# Side-chain swaps in a minibinder against a bacterial PaaI family thioesterase

Target: MPAMTPDQLHAFMAESFPQAAHMGFRIEELDDTRIRLRVPMHDRHLRPGGTVSGPTLMWTVDCAFYLLIMGRIGPVALAVTTNLNINFMRKPEPVDVLAEARLLKLGRTLAVGDVTLFSDGKADPVAHATITYAIPTR

Starting binder: SELKKLYEYFFALEFISGIANELLEEGDEKLLEPIREFAAKYRYSGLSSEEAKEKLIEELGGNEKMYKIIIKHFKKMSKKFDEYFNQ

All structures and binding effects here are inferred by computation, not observed in experiments.

## Y44V and G46A

In a binder loop, Tyr44 touches target Met13, Phe17, Ala20, Trp59 and Tyr66 and hydrogen-bonds to Asp62. Gly46 bonds through its backbone to target Gln19.

The Y44V/G46A mutant probably binds far worse than the starting design, our baseline. It has no reliable placement on the target. Valine may be too small for this aromatic-rich patch, or alanine may strain the loop.

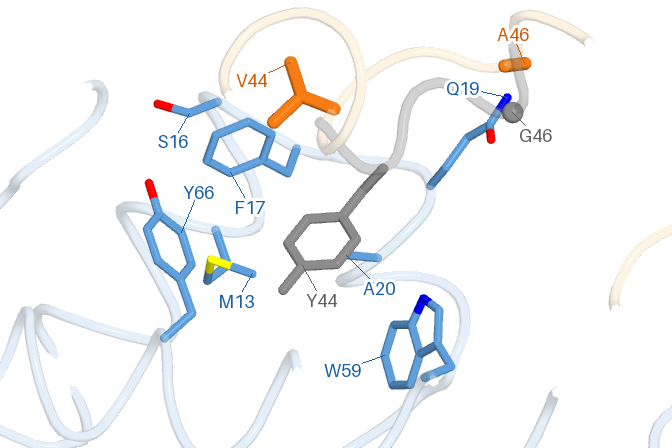
Y44V and G46A, laid onto the earlier pose, near target Phe17, Gln19 and Trp59, with old side chains gray, new ones orange and target residues blue. In every panel, a dashed line is a polar contact in that particular model; the text counts only contacts that most of the models share.

## L6Q and R36A

Leu6, in the binder's first helix, rests on target Thr56 and Trp59. Arg36, in the second, lies against target Leu78, Val80, Ile135 and Pro136, bonding to the Ile135 backbone.

The predicted interface is better with L6Q and R36A, and this becomes the baseline. Gln6 only grazes the target, Ala36 keeps all but Ile135, and binder Ser17 gains a hydrogen bond to the backbone of target Thr81. A small residue may seat the helix better, though neither swap is isolated.

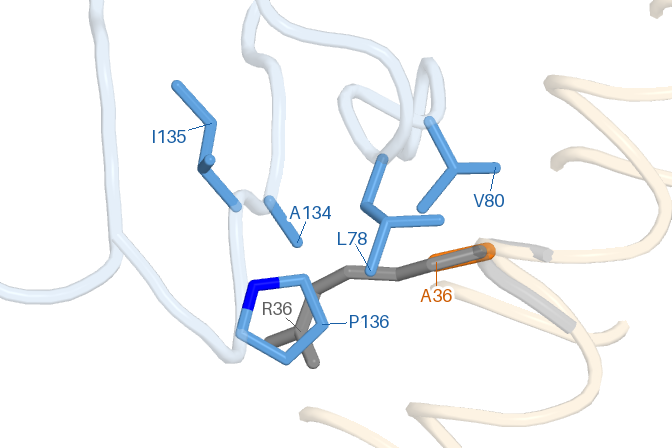
R36A beside target Leu78, Val80, Ile135 and Pro136.

## S17L

Binder Ser17, in the first helix, makes that backbone bond and touches target Thr82.

S17L is predicted to impair binding and is dropped. Leucine still touches Thr82 but has no hydroxyl, so it plausibly gives up the bond without a compensating fit.

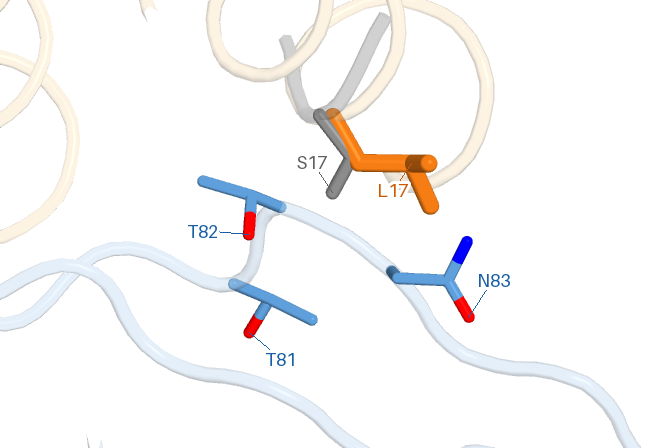
S17L beside target Thr81 and Thr82.

## E2L, Q6R and Y84L

Binder Glu2 leans on target Arg44, Gln6 brushes target Arg44, Pro55 and Thr56, and Tyr84, in the fourth helix, skims target Arg47.

The modeled complex suggests that E2L, Q6R and Y84L loosen binding, so the baseline stays. Neither leucine holds a contact, and Arg6 merely grazes target Arg47, Pro48, Ser53 and Pro55. Added positive charge may suit this arginine-bearing edge poorly.

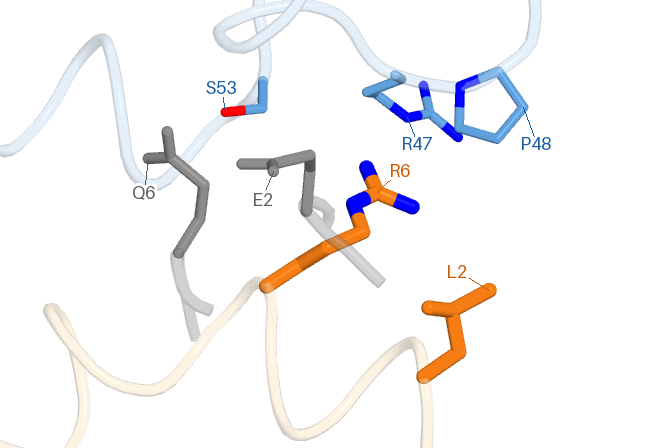
Q6R and E2L, with the old binder laid onto the new pose, near target Arg47, Pro48 and Ser53.

## L3I and L24D

In the binder's first helix, Leu3 lightly touches target Arg44, Leu46 and Ser53, while Leu24 sits against target Thr82 and Leu110.

The computed effect of L3I with L24D is unfavorable, and both are discarded. Ile3 remains marginal, and Asp24 only brushes target Ala134. A short, charged side chain is probably a poor partner for Leu110.

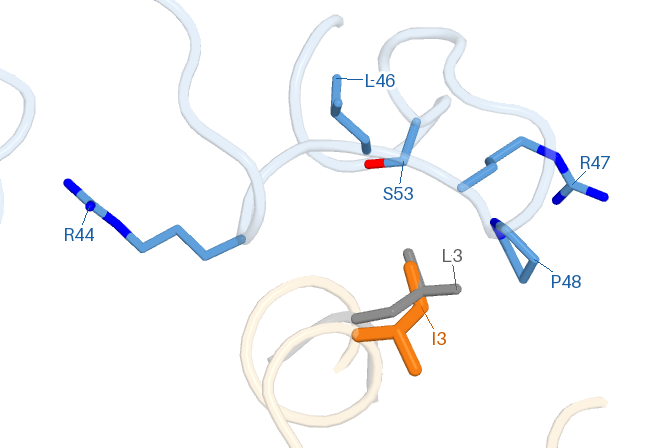
L3I near target Arg44, Leu46 and Ser53.

## L13I and R43E

Leu13, in the binder's first helix, touches target Thr81. Loop residue Arg43 lies against target Phe17 and Tyr66, forms a salt bridge with Asp62 and bonds to the Ala79 backbone.

The L13I/R43E mutant probably binds far worse and is set aside. Ile13 shifts to target Met58, while Glu43 puts a negative charge near Asp62. Trading attraction for repulsion is the likeliest cause.

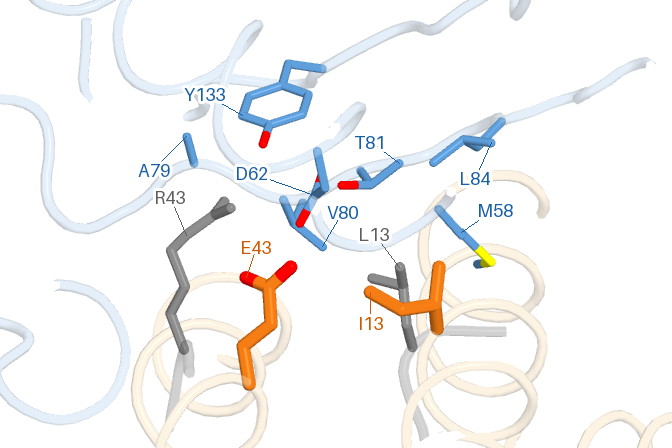
R43E and L13I near target Met58, Asp62 and Thr81.

## E2I and L32V

Binder Glu2 touches target Arg44, and Leu32, in the second helix, grazes target Ala134 and Pro136.

With E2I and L32V, the predicted interface is worse than the baseline's, so neither stays. Both positions keep their partners, but binder Leu24 loses target Leu110. That slip, or removing an acid beside Arg44, may be responsible.

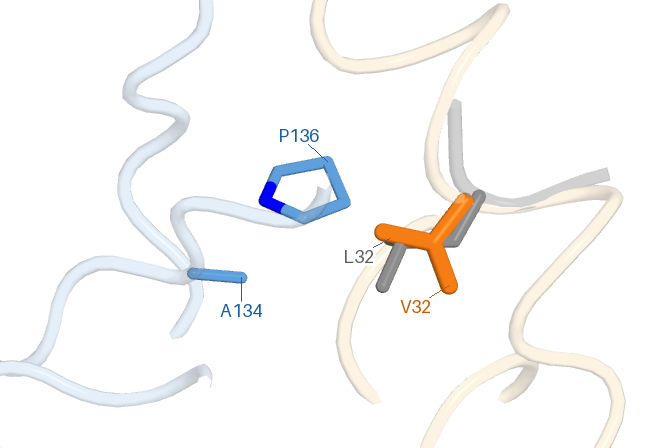
L32V near target Ala134 and Pro136.

## S17L and R43H

Binder Ser17 bonds to the backbone of target Thr81, and Arg43 pairs with target Asp62.

Together, S17L and R43H are expected to impair binding severely, and the baseline stands. No dependable pose emerges. S17L alone costs less, which implicates histidine: it is shorter than arginine and mostly uncharged.

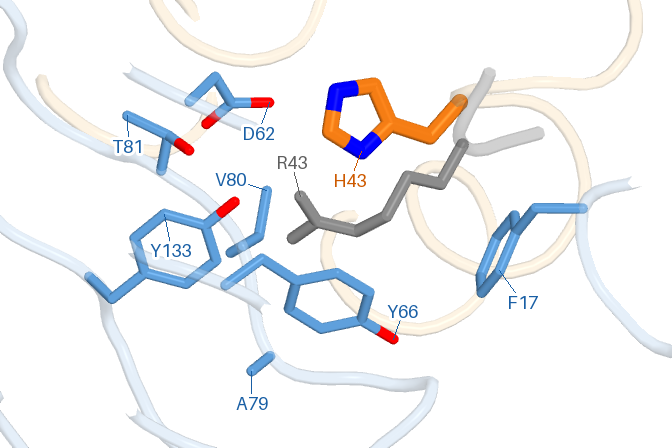
R43H with target Phe17, Asp62 and Tyr66.

## E2R, S17P and E33S

Binder Glu2 meets target Arg44, Ser17 meets target Thr81 and Thr82, and Glu33, in the second helix, meets target Thr137.

Modeling suggests that E2R, S17P and E33S greatly loosen binding, and none is kept. Arg2 adds a bond to the backbone of target Asp43, Pro17 touches both threonines without hydrogen bonding, and Ser33 skims target Pro136. Binder Tyr44 loses target Met13 and Tyr66. Proline may distort the helix, though the three effects cannot be separated.

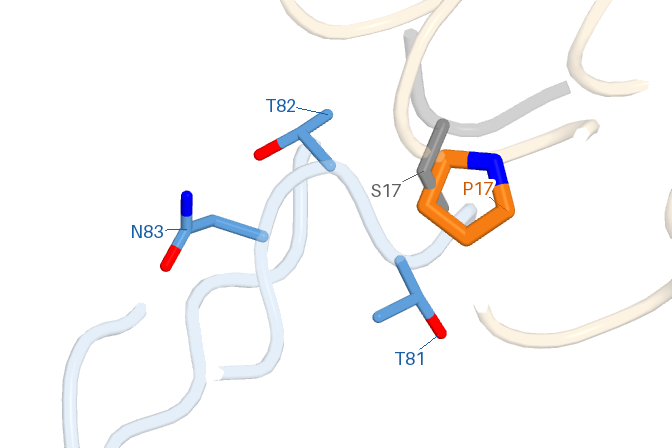
S17P beside target Thr81 and Thr82.

## Q6M

Binder Gln6 has only glancing contact with target Arg44, Pro55 and Thr56.

Q6M has essentially no predicted effect, so glutamine stays. Met6 settles against target Pro55, Thr56 and Trp59, yet extra nonpolar contact here apparently brings no net gain.

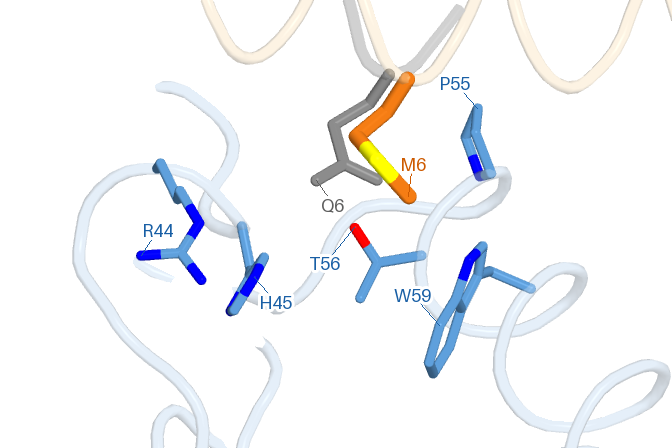
Q6M near target Pro55, Thr56 and Trp59.

## E29W and R43V

Glu29, in the binder's second helix, has no lasting target contact, while Arg43 engages target Phe17, Asp62, Tyr66 and Ala79.

The E29W/R43V mutant probably binds far worse and is dropped. Trp29 reaches target Thr109 and binder Gln6 gains hydrogen bonds, but Val43 holds nothing and binder Tyr44 loses target Met13 and Tyr66. Arginine's reach and charge again appear central.

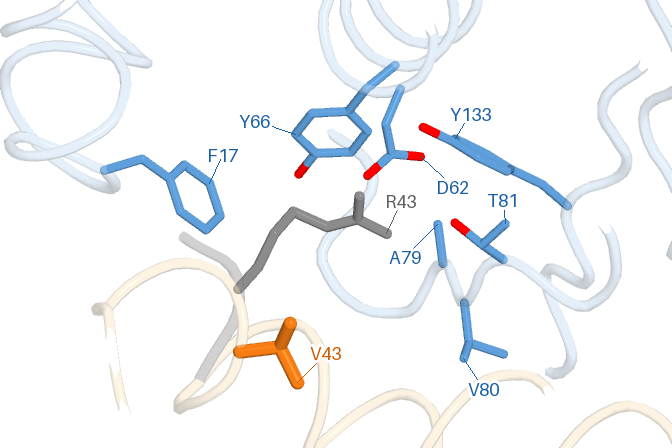
R43V with target Phe17, Asp62 and Tyr66.

## L13M and Y84W

Binder Leu13 rests on target Thr81, and Tyr84 brushes target Arg47.

The predicted interface with L13M and Y84W about equals the baseline's, which is retained. Met13 of the binder touches target Asp62 instead, and Trp84 finds no stable partner. One nonpolar chain may simply stand in for another at position 13.

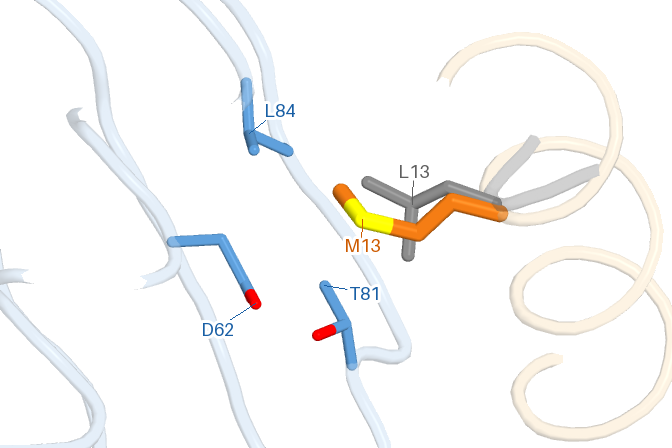
L13M near target Asp62, Thr81 and Leu84.

## F10M

Phe10, in the binder's first helix, lies against target Pro55 and Met58.

F10M is predicted to improve binding and gives the new baseline. Met10 keeps both partners, while binder Gln6 now touches target His45 and bonds to Ser53 and the Arg44 backbone. A flexible chain may let the helix settle better than a rigid ring does.

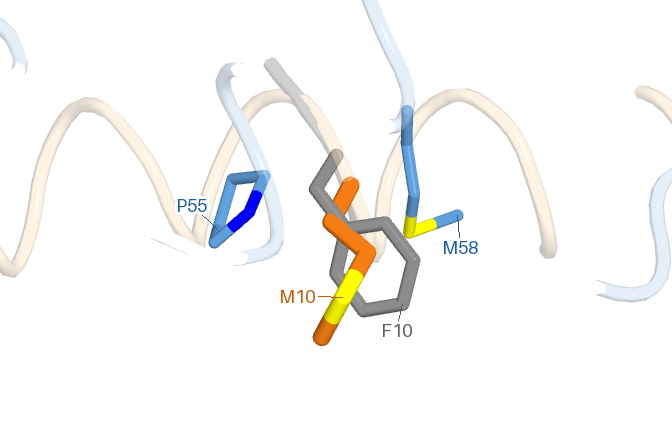
F10M against target Pro55 and Met58.

## S17I and K55L

Binder Ser17 still bonds to the backbone of target Thr81. Lys55, in the third helix, has no persistent target contact.

The model suggests that S17I with K55L leaves binding about unchanged, and neither is adopted. Leu55 stays out of contact. Ile17 touches target Thr81 and Thr82, while binder Leu13 and Asn21 lose them. Isoleucine's fit may offset the missing bond, which seems dispensable here.

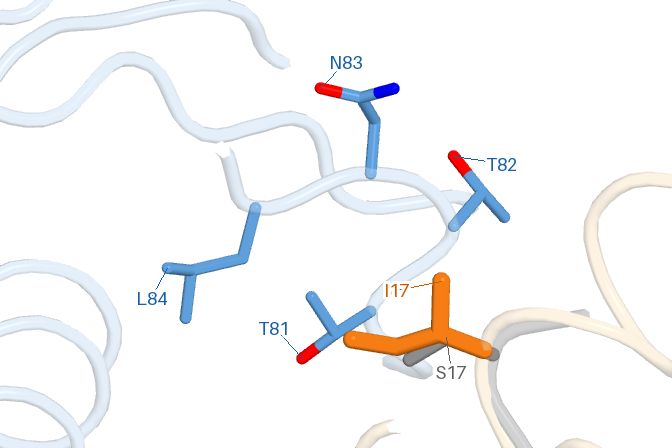
S17I beside target Thr81 and Thr82.

## L13F, E33L and Y44F

Binder Leu13 touches target Thr81, and Glu33 touches target Thr137. Tyr44 sits among target Met13, Phe17, Ala20, Trp59, Cys63 and Tyr66, bonding to Asp62.

The computed effect of L13F, E33L and Y44F is favorable, and all three enter the baseline. Phe13 spans target Met58, Asp62, Thr81 and Leu84, and Leu33 meets target Pro136 and Arg138. Phe44 loses the hydrogen bond but keeps its other neighbors, and binder Arg43 gains a bond to target Thr81. Broader nonpolar packing may explain the gain, but no swap earns individual credit.

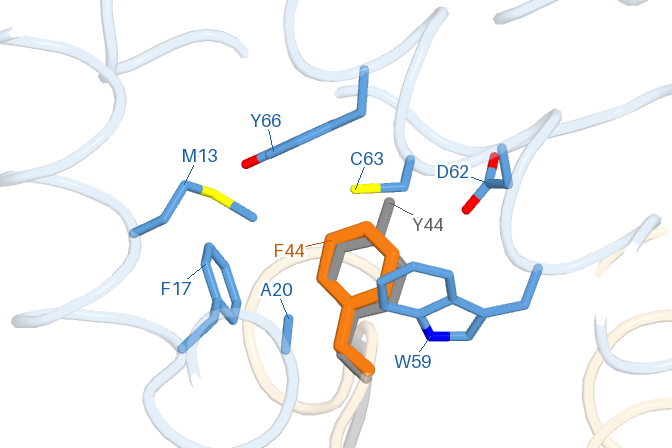
Y44F among target Phe17, Trp59, Asp62 and Tyr66.

## Y7I

Tyr7, in the binder's first helix, bonds to target Arg47 and rests on Pro55.

The Y7I mutant probably binds about equally well, so tyrosine remains. Ile7 only skims Pro55, while binder Arg43 picks up packing against target Tyr133. The Arg47 bond appears to contribute little.

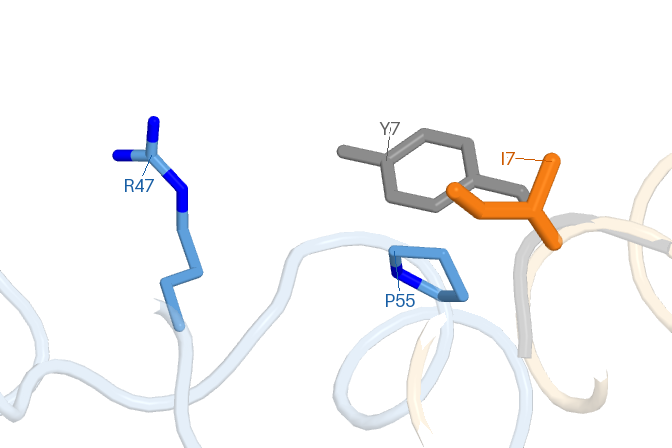
Y7I near target Arg47 and Pro55.

## What this target wants from a binder

The best design carries L6Q, F10M, L13F, E33L, R36A and Y44F, and is predicted to bind far better than the start.

Final binder: SELKKQYEYMFAFEFISGIANELLEEGDEKLLLPIAEFAAKYRFSGLSSEEAKEKLIEELGGNEKMYKIIIKHFKKMSKKFDEYFNQ

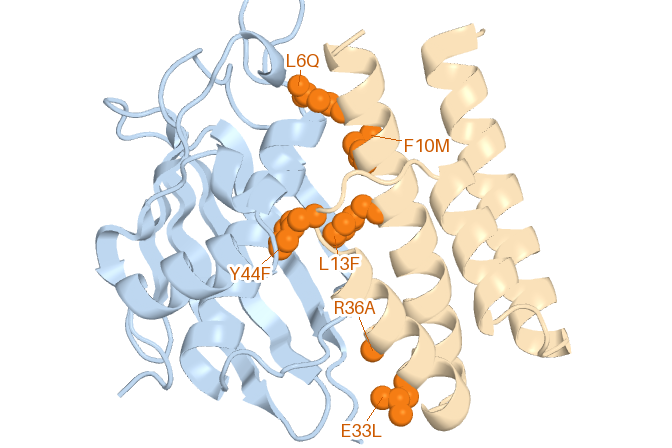
The final complex, with the target pale blue, the binder pale orange and side chains that differ from the start as orange spheres.

The predictions favor a loop anchored by binder Arg43, paired with target Asp62, and an aromatic ring at binder position 44 against target Phe17, Trp59 and Tyr66. The ring needs no hydroxyl.

Along the binder's first helix, they favor methionine over phenylalanine at 10, facing target Pro55 and Met58, and retaining serine at 17 and leucine at 24. Phe13, Leu33 and Ala36 supply nonpolar contact with the target's strands and nearby loops, though each is supported only in combination. Binder positions 6 and 7 tolerate some variation.

The predictions argue against replacing binder Arg43 and against leucine at 17. From combined swaps, they also caution against proline at 17, aspartate at 24, valine at 44 with alanine at 46, and removing the acid at 2.